Q: The target is a bacterial DUF5069 domain-containing protein, and the binder is a 65-residue minibinder. I have two sequences to start from.
Target: MDLTQSFPRSPKNKLSGLVMVPRMLDKARAYNANTLGEYIFPCPLDKIILEYMETDDEKIIRLVQKLGDKEIGLWIDKQCSNRSQIEKDRINNKILERKPDTQESLDYFTKIRDQIDPTHTDIVTWVDLLDLDENRIPPKTQQ
Starting binder: MSLEEKLRSAGFSEEEVKFLADIFYKSDLSEEAINSFLAESRKKSSESFEERLERLRRRFFRLLF

The two are predicted to dock like this:
């Protein structure tokens, strides 16, 4: 995975019922290949999902060296076997619905959004702003 | 030089410095990652102050996700 030339998958993408996991695996593969570019692994959002799975970045780095997404999904299924999809959706919604919660973070959010497309006032979550930044939500050019 | 002082030198406002420094400290980012980000914060010769701030905001945002 070469993240100097491409974006990792959206944080909205799921593997084994958990958001962030496909994105995290893309970054872990880029870490092993020394092609992270401007990304890091683990980032703060990665650490949230790693803590939920009761694992760490070193384990993920080893898994992606030998396994593809299907096999890693099977490992996650076992790791989370005592958790229903309803429970997984609670953490999914926490991640997907995260918004700026201070004036400072709102100002920072707004500055980035307005740099890309200030008419996207419908974008209010961190995950949606990331999708805008990574060209998954087309900017409006009529400004 | 503290992280806050380094961020201020890169042109971030006091509010932005507080937010960014807090995120850096809470994220457990390595000193190497912080120093690499700050080294990349140097003004490009063809870049205005506003363009530099925009670039650094977007680059830092990607470190969080």
């Amino acid at each position: 995975m070469d993240l100097t030339q491409s974006f990792p998958r959206s944080p909205k993408n799921k593997l084994s019922g958990l958001v962030m996991v496909p994105r995290m695996l893309d970054k872990a593969r880029a870490y092993n290949a020394n092609t992270l570019g401007e990304y890091i692994f683990p980032c703060p959002l990665d650490k949230i999902i790693l803590e939920y799975m009761e694992t760490d970045d070193e384990k993920i780095i080893r898994l992606v060296q030998k396994l593809g997404d299907k096999e890693i999904g099977l490992w996650i299924d076992k790791q989370c076997s005592n958790r229903s999809q309803i429970e997984k959706d609670r953490i999914n919604n926490k991640i997907l619905e995260r918004k700026p919660d201070t004036q400072e973070s709102l100002d920072y959010f707004t500055k980035i959004r307005d740099q890309i497309d200030p008419t996207h006032t419908d974008i209010v979550t961190w995950v949606d702003l990331l999708d805008l930044d990574e060209n998954r939500i087309p900017p409006k050019t009529q400004q | 030089m503290s992280l806050e002082e380094k961020l201020r030198s890169a042109g971030f406002s006091e509010e932005e410095v507080k937010f960014l420094a807090d995120i850096f400290y809470k994220s457990d980012l390595s000193e190497e990652a912080i120093n690499s980000f700050l080294a990349e914060s140097r003004k490009k010769s063809s870049e205005s102050f506003e363009e530099r701030l925009e670039r650094l905001r977007r680059r830092f945002f990607r470190l969080l996700f």
Where on the target does this binder sit?

A: Mostly on target helices, through its own helices 2 and 4. In the model, binder Phe61 and Phe65 meet a greasy patch that includes target Leu45, Trp126 and Leu130. Binder Arg57 lies by target Tyr108 and Lys111, while Arg58 and Arg62 pair with the acidic Asp133. Arg62 also pairs with target Glu38. The binder loop at 27 to 29 runs past target Ile40 and Lys47, and helix 2 faces target Glu104, Ser105, Tyr108 and Lys111. The structures are computed, and so is every verdict on whether a change helps, harms or preserves binding; nothing here is measured.

Q: Take lysine in place of Arg57, in helix 4. Does this variant still hold onto the target as well as before?

A: No, it is predicted to hold on less well, so the working design stays as it was. Arg57 lies against target Tyr108 and Lys111, and its backbone hydrogen-bonds to Tyr108. Lysine keeps that backbone bond but loses the side-chain packing on both residues. Both side chains are positive and near Lys111, so charge hardly separates them; arginine's broader, flatter end probably covers the surface better.

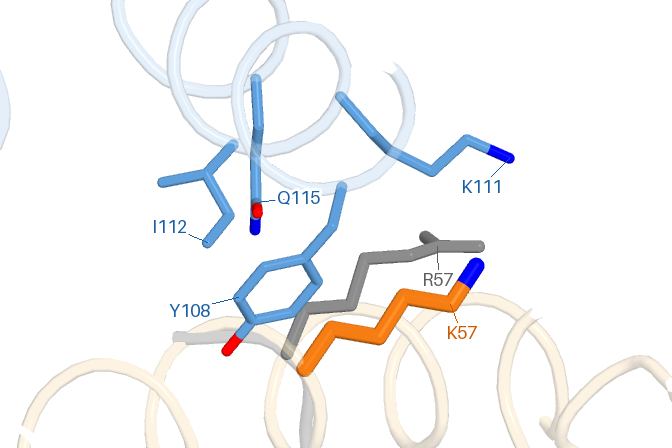
Lysine in place of Arg57, with target Tyr108, Lys111, Ile112 and Gln115; the old side chain is gray, the new one orange and the target's residues blue. Only one of the repeated predictions is pictured each time, with dashes for its possible hydrogen bonds; the description keeps to bonds found in a majority of the models.

Q: I am working through a panel of designs and would appreciate your view: does lysine in place of Glu54, also in helix 4, make the binder stick better?

A: Yes, it is predicted to improve binding by a large margin, and the mutation joins the working design. The local contacts don't explain why. Before and after, residue 54 lies against target Gln115 and hydrogen-bonds to it through its backbone. The change swaps a negative charge for a positive one, but no new charge pairing appears at this position.

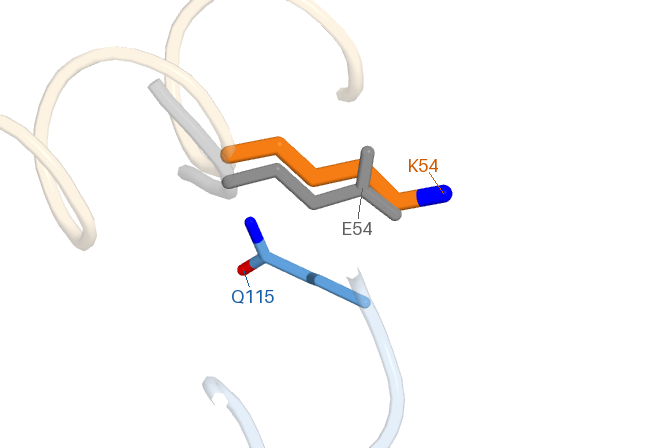
Lysine in place of Glu54, with target Gln115.

Q: Now the loop: glycine in place of Ser27 together with glycine in place of Leu29. Do these favour or disfavour binding?

A: Together they are predicted to disfavour it, and neither is kept. In the working design, Ser27 touches target Pro44 and its backbone hydrogen-bonds to Lys47, while Leu29 also rests on Pro44. Both glycines lose steady contact. Neighbouring Asp28 gains a salt bridge with Lys47, which evidently doesn't compensate. Glycine has no side chain to offer Pro44, a likely part of the loss, though the pair can't be separated.

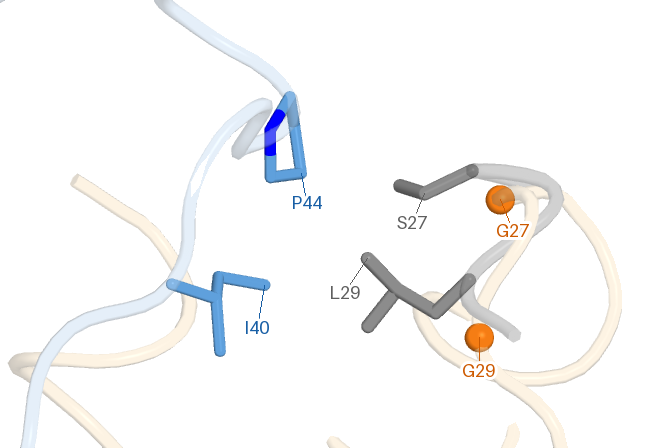
Glycine in place of Ser27 and Leu29, with target Ile40 and Pro44.

Q: Does asparagine in place of Ala33, in helix 3, combined with leucine in place of Phe61, in helix 4, strengthen how the binder holds on?

A: No, binding is predicted to get weaker, and the working design is unchanged. Ala33 has no steady contact, and asparagine only grazes target Ile40. Phe61 has more to lose: leucine still meets Trp126, Leu129, Leu130 and Asp133, but gives up Tyr108, including a backbone hydrogen bond, and Ile112. Leucine's smaller, non-aromatic side chain may fill this greasy site less well, though asparagine's share is unknown.

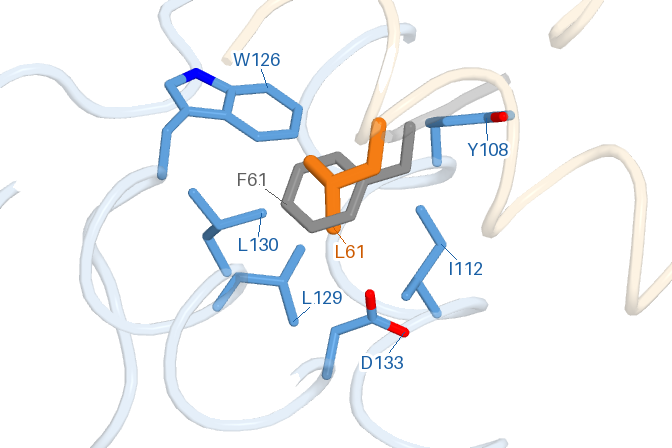
Leucine in place of Phe61, with target Tyr108, Ile112, Trp126, Leu129, Leu130 and Asp133.

Q: In helix 2, consider arginine in place of Glu15 with lysine in place of Glu16. Does the variant hold on as well as before?

A: No, it is predicted to hold on far less well, and both mutations are dropped. Glu15 lies against target Glu104 and Asp107, an awkward match of like charges. Glu16 is also near Asp107, but it touches Tyr108 and forms a salt bridge with Lys111. Neither replacement keeps a steady contact. Lysine at 16 would bring positive charge towards Lys111, a plausible source of repulsion; arginine's separate effect can't be read.

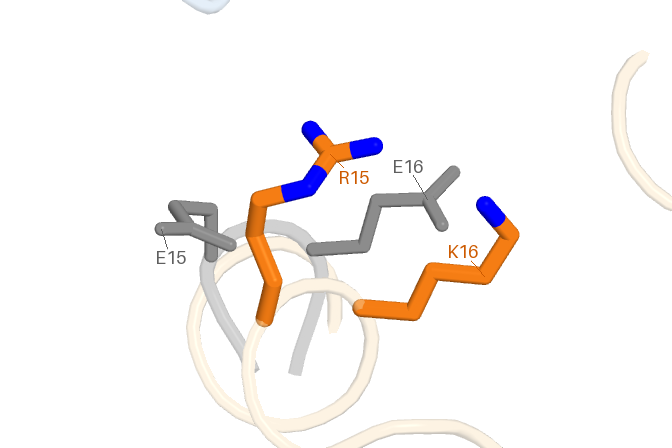
Arginine in place of Glu15 and lysine in place of Glu16, with the old binder laid onto the new pose and no target residue close enough to be drawn.

Q: What about glutamate in place of Arg59 plus phenylalanine in place of Leu64, both in helix 4? Does the binder stick better?

A: No, the pair is predicted to make binding worse, and the working design stands. Arg59 lies against target Glu38; glutamate remains there, now with like charges facing each other, which probably hurts. Leu64 lightly touches Cys43, Pro44 and Leu45, whereas phenylalanine settles on Pro44 alone. That firmer contact doesn't rescue the pair, but its own effect remains hidden.

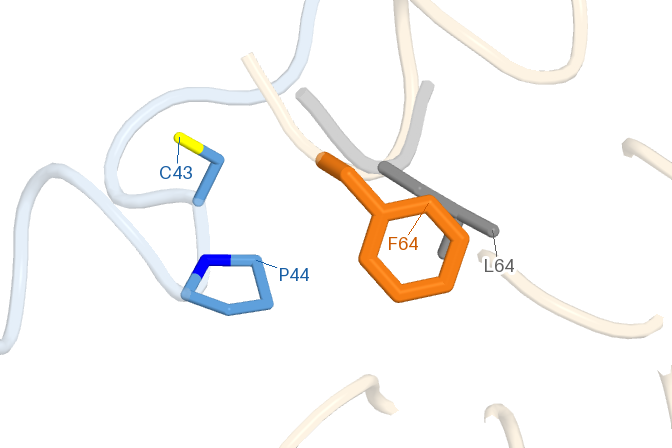
Phenylalanine in place of Leu64, with target Cys43 and Pro44.

Q: Comment on valine in place of Glu15 with tyrosine in place of Phe60. Do they favour or disfavour binding?

A: They are predicted to disfavour it strongly, so neither is carried forward. Valine keeps Glu15's contact with target Glu104 but loses Asp107. Tyrosine at 60 actually meets target Tyr108 more fully than phenylalanine does. Elsewhere, binder Ser13 loses its hydrogen bond to Lys111. These mixed changes don't account for so large a drop, or show which mutation causes it.

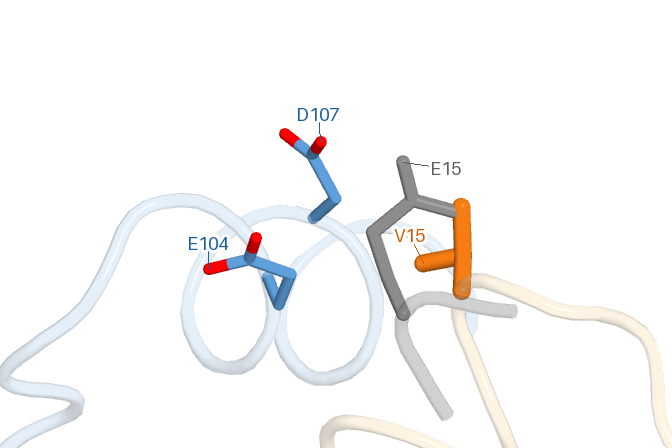
Valine in place of Glu15, with target Glu104 and Asp107.

Q: Does isoleucine in place of Leu29, in the loop, with methionine in place of Leu63, in helix 4, strengthen the hold?

A: Yes, it is predicted to strengthen binding, and both mutations enter the working design. Residue 29 shifts from target Pro44 to Ile40, while methionine at 63 stays on Ile40 just as leucine does. Both replacements remain greasy, which suits these neighbours, but the contacts don't reveal why the pair should be better rather than merely equal.

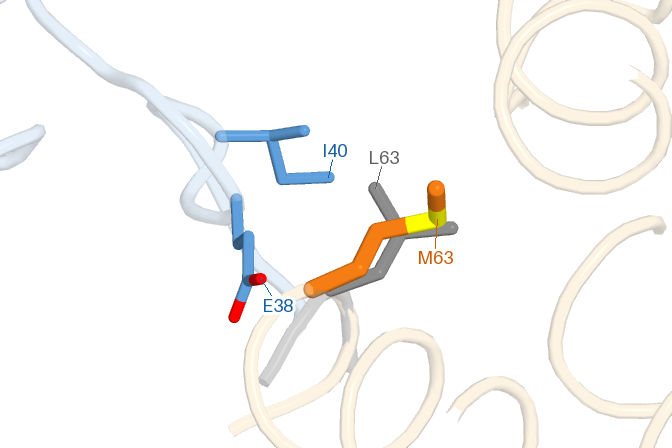
Methionine in place of Leu63, with target Glu38 and Ile40.

Q: Next, tyrosine in place of Arg62, in helix 4. Does it hold on as well?

A: No, it is predicted to hold on far less well, and Arg62 stays. Arginine forms salt bridges with target Glu38 and Asp133 and lies against Tyr39. Tyrosine touches all three, adds Leu130 and hydrogen-bonds to Asp133, yet carries no positive charge. As this mutation stands alone, the loss belongs to it, and the likely reason is the missing charge between two acidic residues.

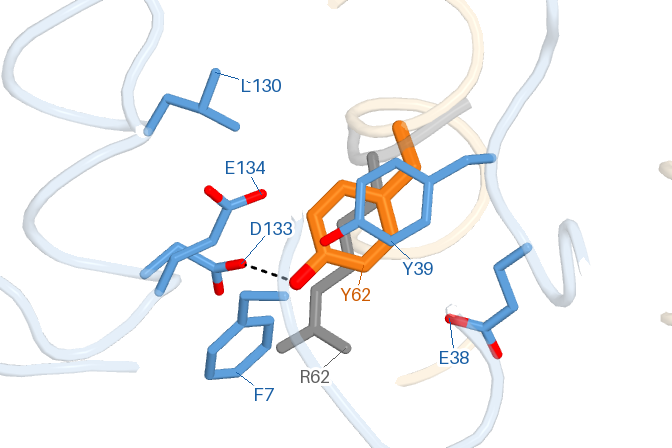
Tyrosine in place of Arg62, with target Phe7, Glu38, Tyr39, Leu130, Asp133 and Glu134.

Q: Would methionine in place of Glu15 and lysine in place of Leu64 make the binder stick better?

A: No, they are predicted to make binding much worse, and the working design keeps Glu15 and Leu64. Methionine loses target Glu104 and only grazes Asp107. Lysine keeps leucine's light touch on Cys43, Pro44 and Leu45, but a charged group probably suits that greasy spot poorly. Ser13 also loses hydrogen bonds to Asp107 and Lys111. The blame can't be divided.

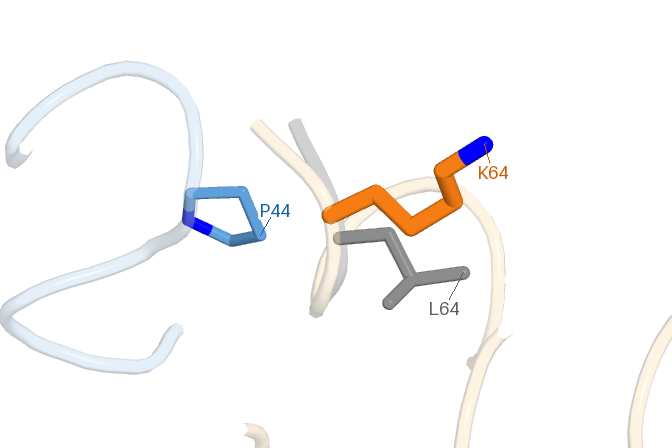
Lysine in place of Leu64, with target Pro44.

Q: Consider isoleucine in place of Leu20, in helix 2, and glutamate in place of Asp28, in the loop. Do they favour binding?

A: They are predicted to favour it, and both are carried forward. Isoleucine loses steady contact with target Tyr108, so the visible gain lies in the loop. Asp28 only brushes Lys47; glutamate rests on Pro44 and its backbone hydrogen-bonds to Lys47. Glutamate's extra length may help it reach Pro44, though the two mutations aren't tested apart.

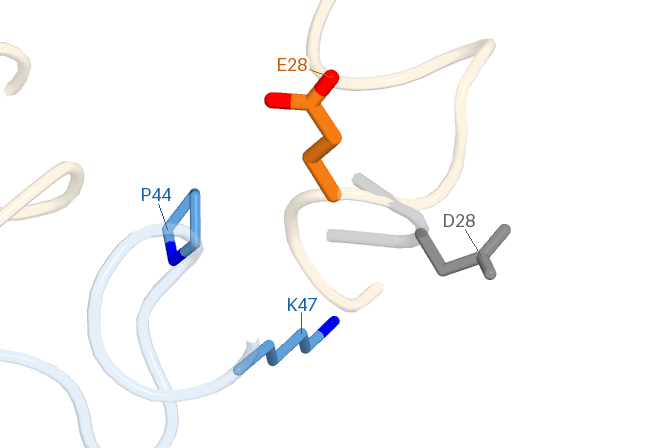
Glutamate in place of Asp28, with the old binder laid onto the new pose and target Pro44 and Lys47 shown.

Q: Does asparagine in place of Glu16 with aspartate in place of Phe65, near the binder's end, strengthen the hold?

A: No, binding is predicted to get much weaker, and neither mutation is kept. Glu16 pairs with target Lys111. Phe65 lies against Leu45, Trp126 and Leu130, with backbone hydrogen bonds to Arg23 and Lys27. The model places neither replacement reliably, so new contacts can't be compared. A small, charged aspartate is probably a poor substitute for an aromatic ring in that greasy patch, but asparagine may contribute too.

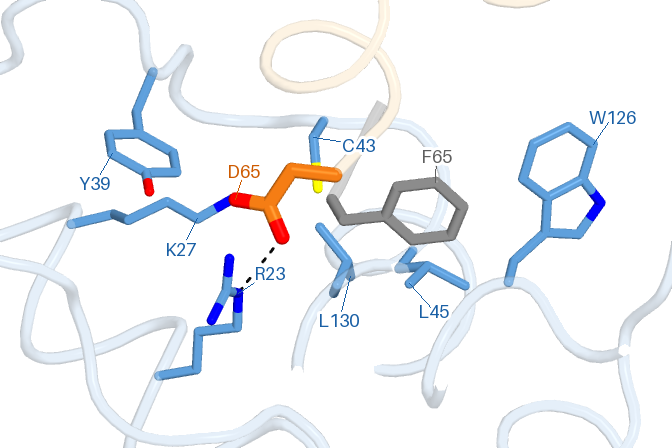
Aspartate in place of Phe65, with target Arg23, Lys27, Tyr39, Cys43, Leu45, Trp126 and Leu130.

Q: Take lysine in place of Arg59 and methionine in place of Phe65. Is the grip as good as before?

A: Yes, just about as good by prediction, but with no gain the working design is left alone. Lysine keeps both the positive charge and the contact with target Glu38. Methionine still covers Leu45, Trp126 and Leu130 and adds Val127, while losing the backbone hydrogen bond to Lys27. Preserving charge at one position and greasiness at the other plausibly explains the near-tie.

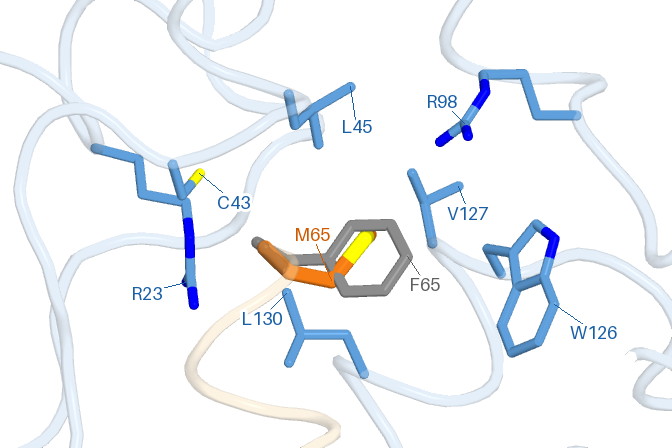
Methionine in place of Phe65, with target Arg23, Cys43, Leu45, Arg98, Trp126, Val127 and Leu130.

Q: What if serine is in place of both Glu15 and Glu16? Does the binder stick better?

A: Yes, the pair is predicted to improve binding, and both serines join the working design. Ser15 hydrogen-bonds to target Asp107, where glutamate sets like charges together. Ser16 gives up the salt bridge with Lys111 but hydrogen-bonds to it and touches Tyr108. A likely reason is that serine removes the clash of charge while staying polar enough to bond, though the two positions aren't separated.

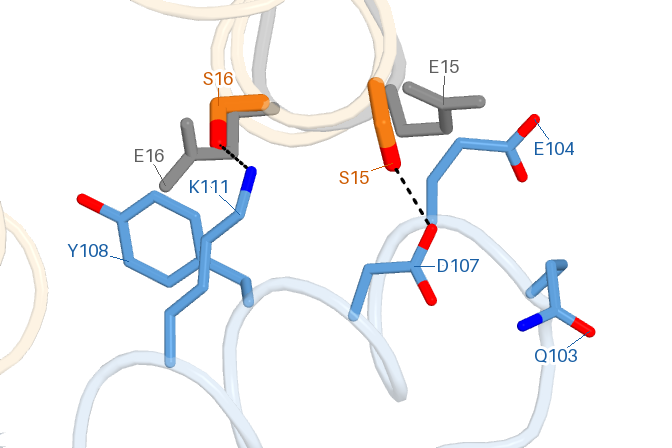
Serine in place of Glu15 and Glu16, with target Gln103, Glu104, Asp107, Tyr108 and Lys111.

Q: Comment on alanine in place of Glu28 with lysine in place of Arg57, now in this newer background.

A: The pair is predicted to disfavour binding strongly, and the working design is unchanged. Alanine leaves target Pro44 but touches Lys47 and gains a backbone hydrogen bond to it. Lysine at 57 keeps Tyr108 but loses Lys111, Ile112 and a side-chain hydrogen bond to Gln115. The same lysine is also predicted to weaken binding alone, so it probably contributes here; alanine's share is unclear.

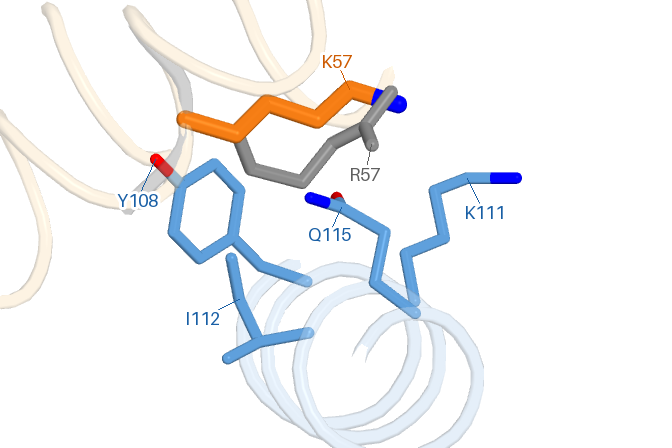
Lysine in place of Arg57, with target Tyr108, Lys111, Ile112 and Gln115.

Q: Does valine in place of Leu56 with glutamate in place of Arg58, both in helix 4, strengthen the hold?

A: No, binding is predicted to get much weaker, and both are rejected. Leu56 only brushes target Tyr108. Arg58 does more: it covers Gln115 and Ile116, forms a salt bridge with Asp133 and hydrogen-bonds to that residue's backbone. Neither new side chain is placed reliably. Glutamate would set negative against negative at Asp133, a likely cause, though valine can't be excluded.

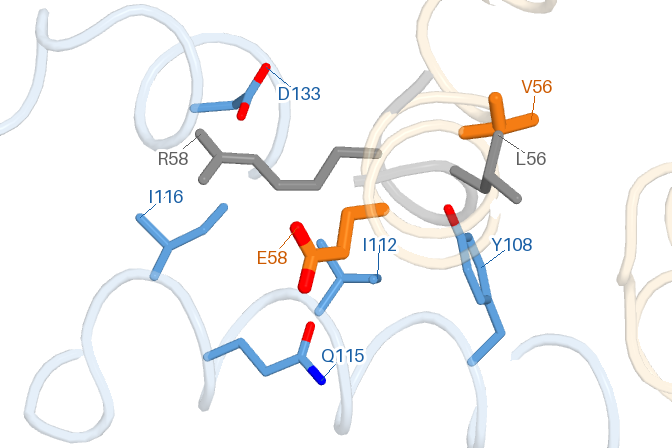
Valine in place of Leu56 and glutamate in place of Arg58, with target Tyr108, Ile112, Gln115, Ile116 and Asp133.

Q: How about glutamate in place of Lys18, in helix 2, and serine in place of Leu64? Does this variant hold on as well?

A: No, it is predicted to hold on far less well, so Lys18 and Leu64 remain. Lys18 lies against target Glu104, its opposite in charge; glutamate stays in contact but probably repels it. Serine still grazes Pro44 and Leu45 but loses Cys43, and offers less greasy surface. The mutations come together, so neither takes the whole blame.

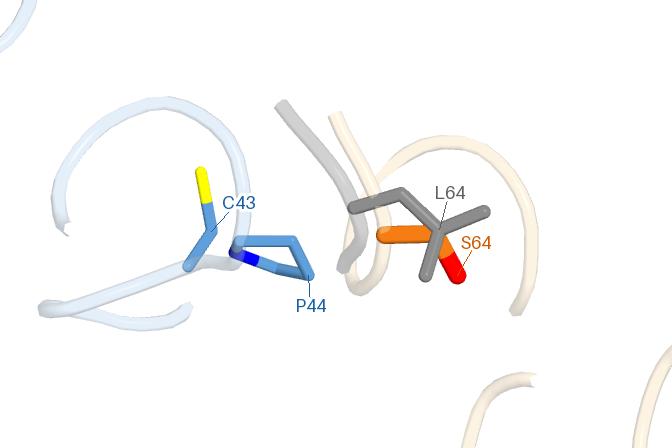
Serine in place of Leu64, with target Cys43 and Pro44.

Q: And aspartate in place of Ser13, in the loop before helix 2, with methionine in place of Phe65? Does the binder stick better?

A: No, binding is predicted to stay roughly where it is, and the working design is retained. Aspartate turns Ser13's hydrogen bond with target Lys111 into a salt bridge. Methionine keeps the backbone hydrogen bonds to Arg23 and Lys27 and the greasy contacts, adding Val127. The interactions are largely preserved, which fits the result.

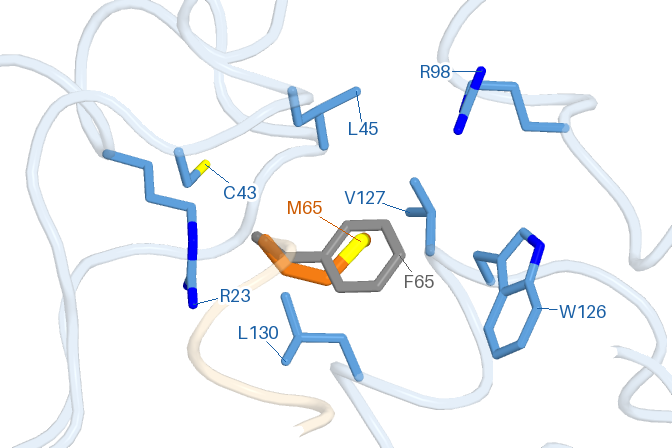
Methionine in place of Phe65, with target Arg23, Cys43, Leu45, Arg98, Trp126, Val127 and Leu130.

Q: Which design is best overall, then?

A: The one carrying Ser15, Ser16, Ile20, Glu28, Ile29, Lys54 and Met63. It is predicted to bind far better than the starting binder.
Best design: MSLEEKLRSAGFSESSVKFIADIFYKSEISEEAINSFLAESRKKSSESFEERLKRLRRRFFRMLF

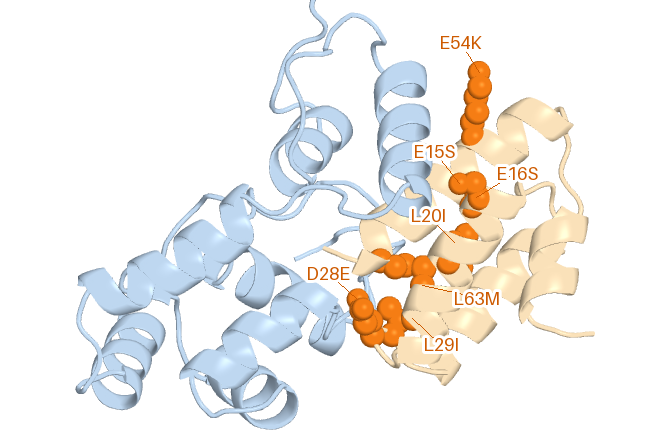
The whole final complex, with the target pale blue, the binder pale orange and the side chains that differ from the start as orange spheres.

Q: What does this target want from a binder?

A: The predictions favour positive charge on helix 4. Arg62, between target Glu38 and Asp133, has the clearest support, since tyrosine fails there on its own. Arg57 is preferred over lysine, alone and in a pair. Arg58 suits Asp133, and position 59 appears to accept arginine or lysine beside Glu38; the glutamates tried at both positions do poorly, though always in company. Lys54 brings a large gain alone, for reasons the contacts don't show.

Greasy side chains suit the patch around target Leu45, Trp126 and Leu130. Phe61 looks better than leucine, with some doubt from its partner mutation. At 65, phenylalanine and methionine seem interchangeable, while aspartate belongs to a much weaker pair. Leu64 is worth keeping, as every pair that changes it loses.

On helix 2, small polar serines at 15 and 16 are favoured near Asp107 and Lys111, and Lys18 suits Glu104. In the loop, Glu28 and Ile29 arrive in favourable pairs, whereas glycines at 27 and 29 weaken binding together.

Above all, avoid placing negative charge against target Glu38, Glu104 or Asp133, losing the positive charge at 62, or putting charge into the greasy patch.